# A nanobody against a Myb/SANT-like domain

The binder covered a largely hydrophobic surface, made of helices and an adjoining loop, on a Myb/SANT-like DNA-binding domain-containing protein from Glomeromycetes.

Target sequence: MVEWTDSQIRILIDERRNRNDEYHNFGRNRIRFWDSIATRINQEHNTSFNGYQCKEKFMNLVRDYNDQIFFAYV

Starting nanobody (VHH): QVQLVESGGGSVQAGGSLRLSCAASGSTSSILVMGWFRQAPGKEREGVAALIPFFGVTYYADSVKGRFTVSLDNAKNTVYLQMNSLKPEDTALYYCAAAVKPRGGRFSPESYDYWGQGTQVTVSA

All structures and binding effects described here were predicted by computer, not measured. Residues are numbered sequentially along each chain, without an antibody numbering scheme.

At the start, the binder's CDR2 lay against target Ile13, Phe58, Leu61, Val62 and Tyr65 and hydrogen-bonded to Asn66, while CDR1 and CDR3 met target Ile69 and Phe70. Each trial made substitutions in the template, meaning the best design so far, and was compared with it.

## Trial 1: F54L, G56D, Y59Q and G105V

Combining F54L, G56D and Y59Q in CDR2 with G105V in CDR3 decreased predicted affinity. In the template, binder Phe54 had rested on target Ile13 and binder Tyr59 had hydrogen-bonded to target Asn66, while the two glycines contributed little contact. The variant could not be placed reliably, and no single substitution could be blamed. The starting design remained the template.

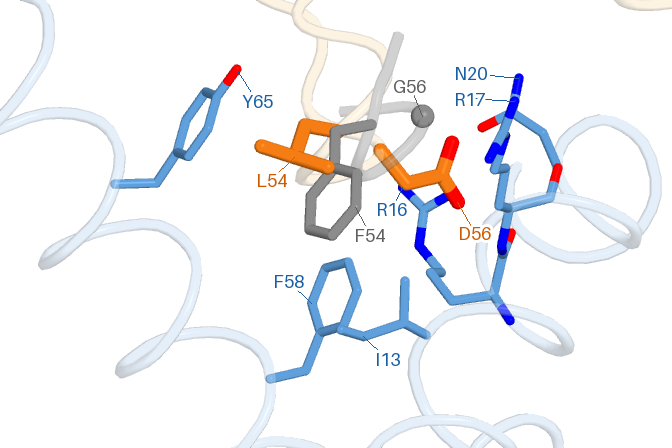
F54L and G56D overlaid on the template's pose near target Ile13, Arg16, Arg17 and Asn20, with old side chains in gray, new ones in orange and target residues in blue. These views use one predicted model apiece and draw its polar contacts as dashes; the text goes by what most predictions agree on, which may be fewer bonds.

## Trial 2: L32K

With L32K in CDR1, predicted affinity was essentially unchanged. Binder Leu32 had packed against target Ile69, whereas lysine only grazed Ile69 and Tyr65. Close packing by this leucine therefore seemed dispensable, but lysine offered no advantage and was not kept.

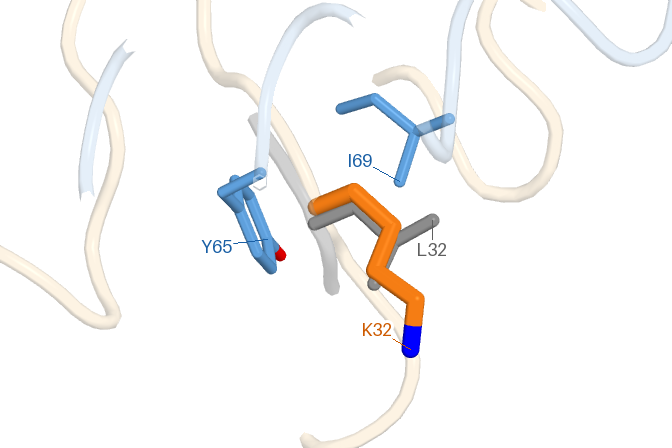
L32K beside target Tyr65 and Ile69.

## Trial 3: I52L and F54R

The CDR2 pair I52L and F54R was predicted to bind better. Binder Leu52 lay against target Tyr65, as isoleucine had. Binder position 54 traded phenylalanine's packing against target Ile13 for a backbone hydrogen bond between Arg54 and target Arg17. Binder Leu32 also gained a backbone hydrogen bond to target Tyr65.

The new bonds may reflect better seating of the loops, although neither substitution was tested alone. Both entered the template.

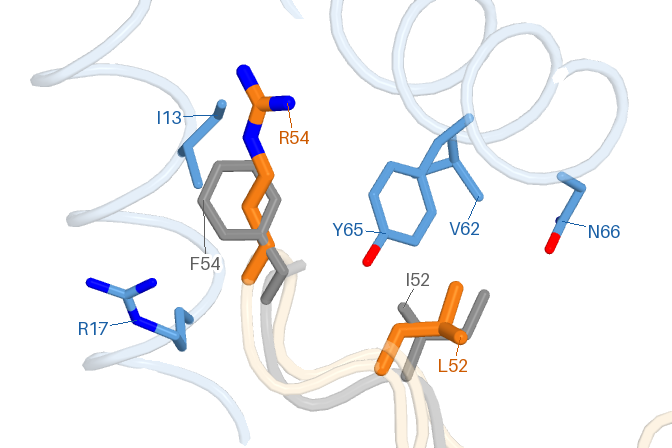
F54R and I52L with target Ile13, Arg17, Val62, Tyr65 and Asn66.

## Trial 4: L32F, F55T, P102I and R103Y

Predicted affinity fell sharply when L32F in CDR1 and F55T in CDR2 were combined with P102I and R103Y in CDR3. Binder Phe55 had nestled among target Ile13, Phe58, Leu61, Val62 and Tyr65. Binder Leu32, Pro102 and Arg103 had met target Tyr65, Ile69 and Tyr73, respectively.

No dependable arrangement of the complex emerged. A small, polar threonine would fill phenylalanine's hydrophobic site poorly, but the other substitutions could also have contributed. All were discarded.

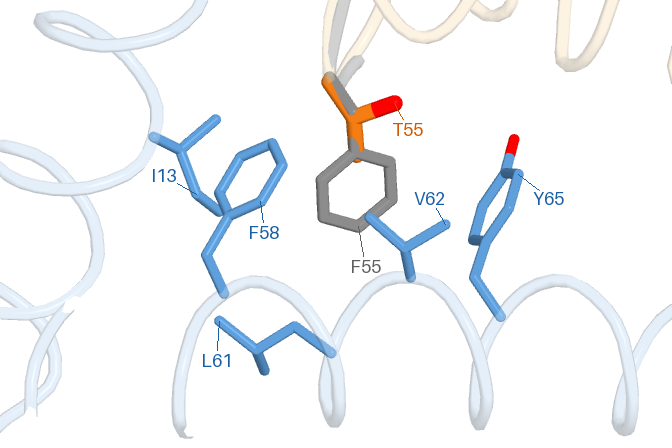
F55T laid onto the template's pose among target Ile13, Phe58, Leu61, Val62 and Tyr65.

## Trial 5: L32K

L32K, now made alongside Leu52 and Arg54, was neither superior nor inferior by the score. Binder Leu32 had both packed against target Tyr65 and formed a backbone hydrogen bond to it; lysine only brushed Tyr65 and Ile69. Again the position tolerated lighter contact, and the template stayed as it was.

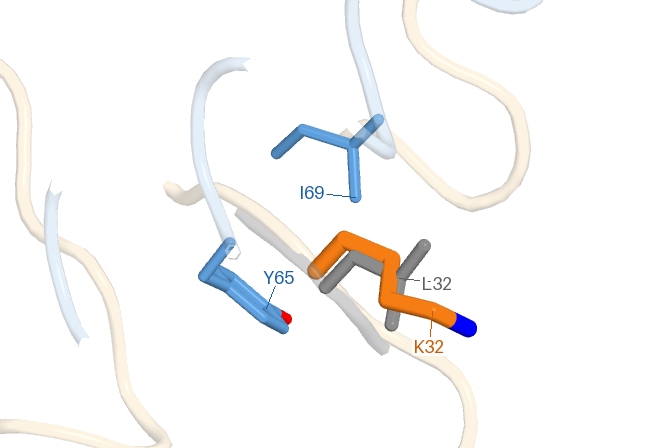
L32K with target Tyr65 and Ile69.

## Trial 6: F55L

The single CDR2 substitution F55L was computed to be strongly unfavorable. Binder Phe55 had reached across the hydrophobic cluster running from target Ile13 to Tyr65, and with leucine the binder's placement became uncertain. Since leucine is also nonpolar, hydrophobicity alone was apparently insufficient: the site probably needed the breadth and flat shape of the ring. Phe55 was retained.

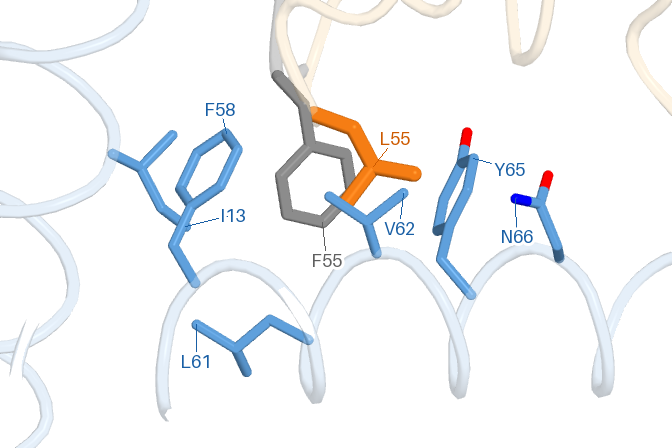
F55L superimposed on the template's pose at target Ile13, Phe58, Leu61, Val62 and Tyr65.

## Trial 7: L52F and G56P

A variant carrying L52F and G56P in CDR2 was predicted to bind much worse. Binder Leu52 had leaned on target Tyr65, and binder Gly56 had skimmed target Arg17 and Asn20. The new complex was too uncertain for contacts to be assigned. Phenylalanine may have crowded the interface, or proline may have distorted the backbone next to binder Phe55. Neither was kept.

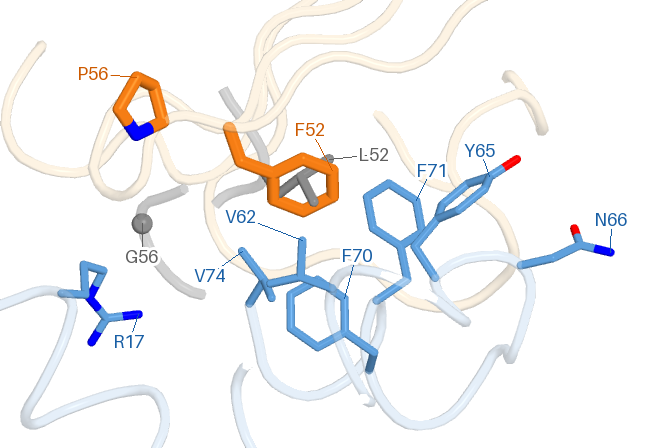
L52F and G56P with target Arg17, Val62, Tyr65, Asn66 and Phe70.

## Trial 8: A99L

A99L in CDR3 increased predicted affinity. Binder Ala99 had made no consistent contact with the target, whereas the longer leucine reached target Ile69. Burying these two aliphatic side chains against each other was a plausible source of the gain. Leu99 joined the template.

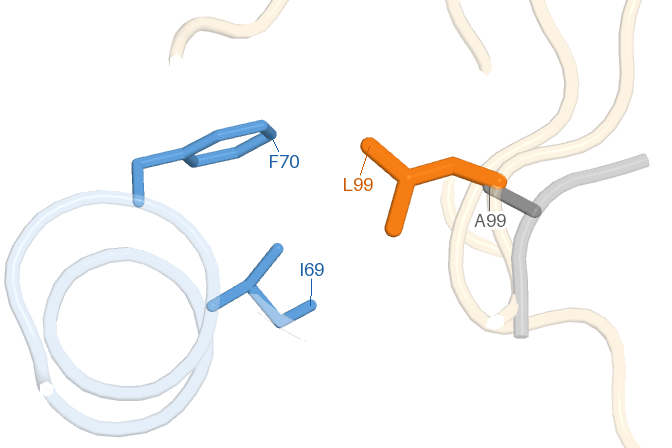
A99L near target Ile69 and Phe70.

## Trial 9: R103M and G104Y

Together, R103M and G104Y in CDR3 were inferior by the score. Binder Met103 preserved the main-chain hydrogen bond to target Ile69 but lost arginine's packing against target Tyr73. Binder Tyr104 took up contact with Tyr73, where glycine had only grazed target Ile69 and Phe70.

Meanwhile, binder Leu99 lost its packing against target Ile69, suggesting that the loop had shifted at a net cost. The pair was dropped.

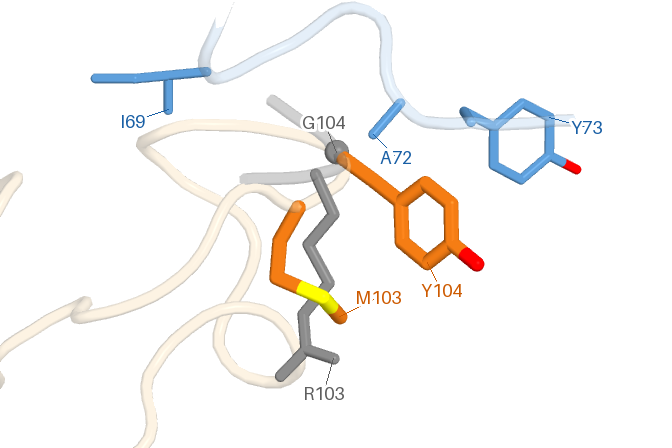
R103M and G104Y beside target Ile69, Ala72 and Tyr73.

## Trial 10: L32K, G56L, L99Q and G105R

Predicted affinity was higher with L32K in CDR1, G56L in CDR2, and L99Q and G105R in CDR3. Binder Lys32 still packed against target Ile69 but lacked the earlier backbone hydrogen bond to target Tyr65. Binder Leu56 settled against target Arg17 and Asn20, which glycine had hardly reached, and binder Pro53 gained a backbone hydrogen bond to Arg17.

In CDR3, Gln99 replaced leucine's packing with a hydrogen bond to the backbone of target Ile69, a role suited to its amide. Binder Arg105 lightly touched target Phe70, Phe71 and Tyr73, where glycine had brushed only Phe70. The gain could not be assigned to one substitution, and the whole set was carried forward.

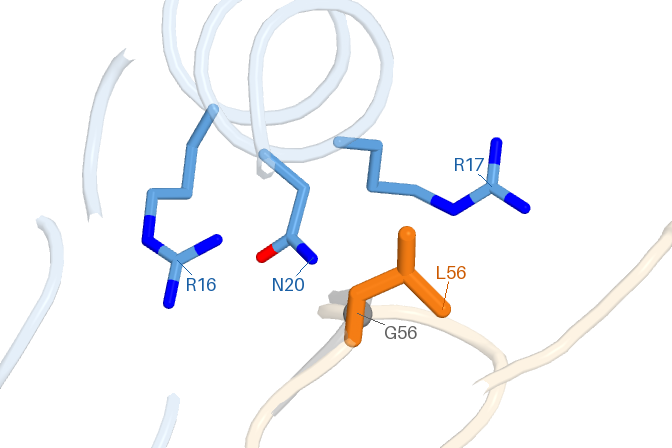
G56L with target Arg16, Arg17 and Asn20.

## Trial 11: G104E and R106Y

The CDR3 substitutions G104E and R106Y greatly lowered predicted affinity. Binder Gly104 had formed a main-chain hydrogen bond with target Phe71. Binder Arg106 had hydrogen-bonded to target Asn66 while lying against Phe70.

The variant had no reliable placement. Glutamate may have disfavored a backbone shape open to glycine, or tyrosine may have failed to reproduce arginine's flexible reach. The template was unchanged.

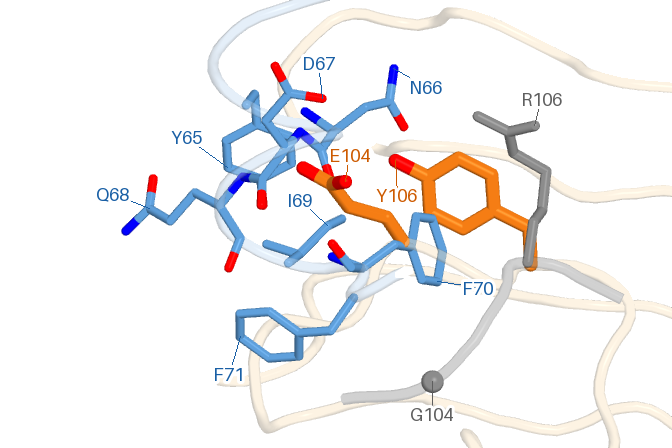
G104E and R106Y overlaid on the template's pose near target Asn66, Ile69, Phe70 and Phe71.

## Trial 12: F55N

With F55N in CDR2, the nanobody was predicted to bind far worse. Binder Phe55 had still occupied the cluster around target Phe58, Leu61 and Val62, and once more its replacement left the complex poorly defined. Asparagine, like leucine and threonine, is smaller than phenylalanine and has no ring, which pointed to a need for aromatic bulk. Phe55 stayed.

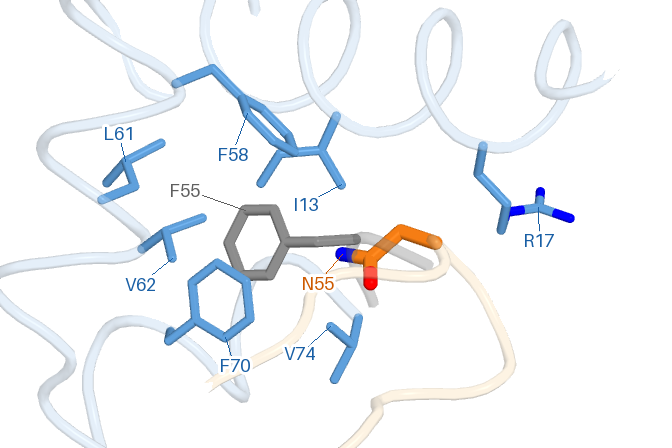
F55N with target Ile13, Arg17, Phe58, Leu61 and Val62.

## Trial 13: R105P

R105P in CDR3 was markedly inferior by the score. Locally, contact grew: binder Pro105 packed against target Phe70 and Tyr73, which arginine had only skimmed. Binder Lys32 and Gly104 also gained backbone hydrogen bonds to target Tyr65 and Ile69, respectively.

However, binder Lys32 and Val33 lost their packing against target Ile69 and Phe70, and binder Gln99 lost its bond to the Ile69 backbone. Proline's rigid backbone probably reshaped CDR3 at the expense of these contacts. Arg105 was retained.

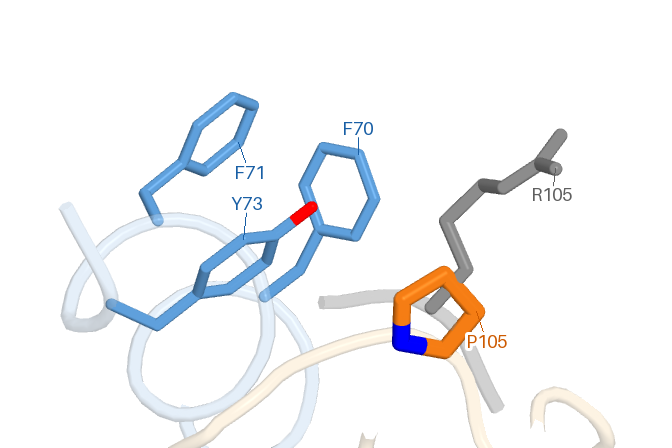
R105P beside target Phe70, Phe71 and Tyr73.

## Trial 14: K32E

The charge reversal K32E in CDR1 caused a large decrease in predicted affinity. Binder Glu32 hydrogen-bonded to target Tyr65, including through the backbone, in place of lysine's packing against target Ile69. Binder Val33 and Arg54 lost their packing against target Phe70 and Tyr65, respectively, and the bond from binder Gln99 disappeared.

Leucine and lysine can both offer an aliphatic surface to target Ile69, whereas glutamate's carboxylate may have drawn the binder into a poorer fit. The template kept Lys32.

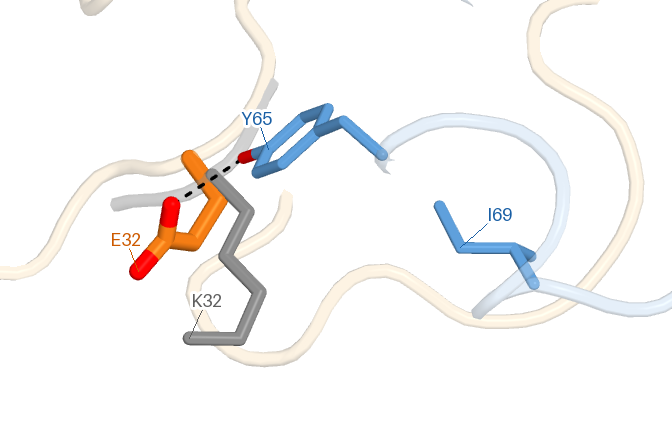
K32E near target Tyr65 and Ile69.

## Trial 15: L56G

Reverting CDR2 with L56G left predicted affinity about level. Leucine's packing against target Arg17 and Asn20 gave way to glancing contact, and binder Pro53 lost its backbone hydrogen bond to Arg17. These interactions evidently added little. Since L32K had also been neutral alone, the gain in trial 10 more likely came from Gln99, Arg105 or a combined effect. Leu56 remained in the template.

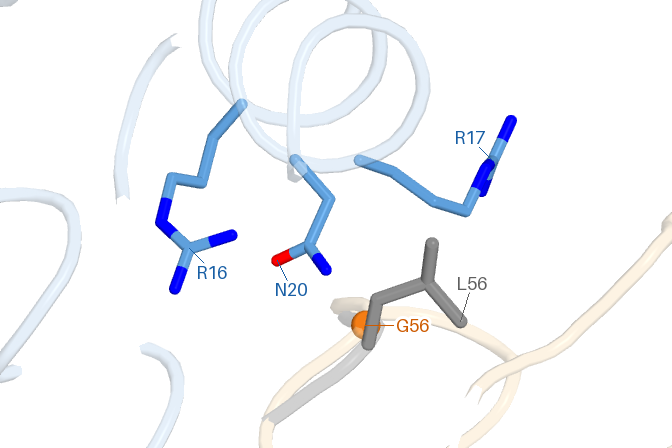
L56G with target Arg16, Arg17 and Asn20.

## Trial 16: P53L, Y59G, Q99P and G104Y

P53L and Y59G in CDR2, with Q99P and G104Y in CDR3, were computed to be highly unfavorable. Binder Pro53, Tyr59, Gln99 and Gly104 had hydrogen-bonded to target Arg17, Asn66, Ile69 and Phe71, respectively. No trustworthy complex was obtained. Removing the hydroxyl of Tyr59 and the amide of Gln99 may have mattered, as may the altered flexibility of both loops. None was adopted.

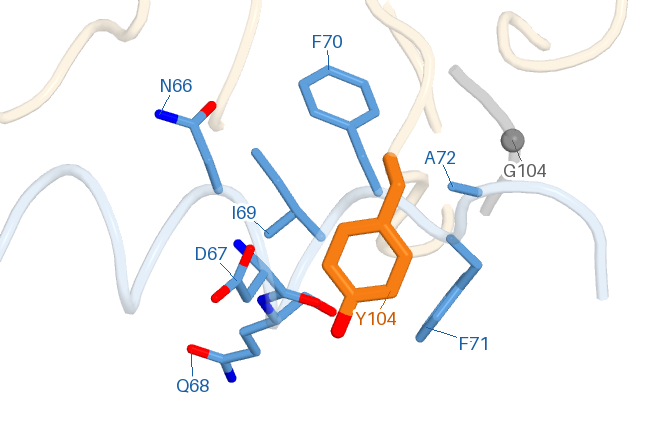
G104Y laid onto the template's pose near target Ile69, Phe70, Phe71 and Ala72.

## What the predictions favored

The best design came from trial 10 and differed from the start by L32K, I52L, F54R, G56L, A99Q and G105R. It was predicted to bind far better than the starting nanobody, with moderate confidence in the modelled interface.

Final sequence: QVQLVESGGGSVQAGGSLRLSCAASGSTSSIKVMGWFRQAPGKEREGVAALLPRFLVTYYADSVKGRFTVSLDNAKNTVYLQMNSLKPEDTALYYCAAQVKPRGRRFSPESYDYWGQGTQVTVSA

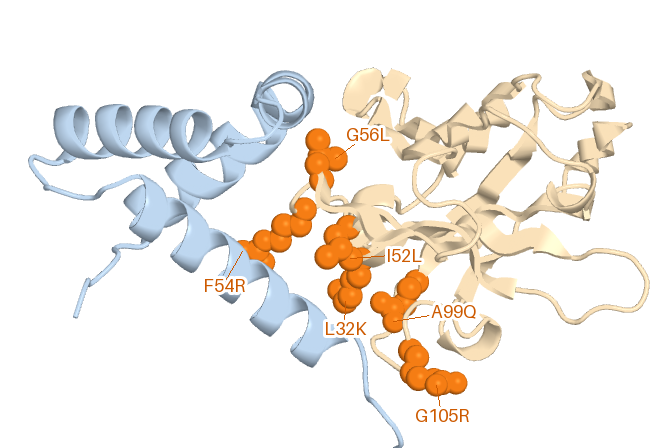
The whole final complex, with the target in pale blue, the binder in pale orange and side chains that differ from the start as orange spheres.

Most clearly, the predictions favored a large aromatic side chain at binder position 55, set among target Ile13, Phe58, Leu61, Val62 and Tyr65. Aliphatic binder residues Leu52 and Val57 flanked it. Binder Arg54 met target Arg17 and Tyr65, while position 56 accepted glycine or leucine.

Around target Ile69, Phe70 and Phe71, the favored design combined nonpolar packing from binder Val33 and Pro102 with main-chain hydrogen bonds from Arg103 and Gly104. Binder position 99 benefited from a side chain long enough to reach target Ile69, and position 32 accepted leucine or lysine. Binder Tyr59 and Arg106 supplied hydrogen bonds to target Asn66, although neither was tested alone.

The substitutions to avoid were smaller, nonaromatic residues at binder position 55, glutamate at 32 and proline at 105. Replacing binder Gly104 also fared poorly, though only in combinations. Overall, the predictions favored filling the hydrophobic cluster and preserving the hold around target Ile69 over adding local contacts that displaced existing ones.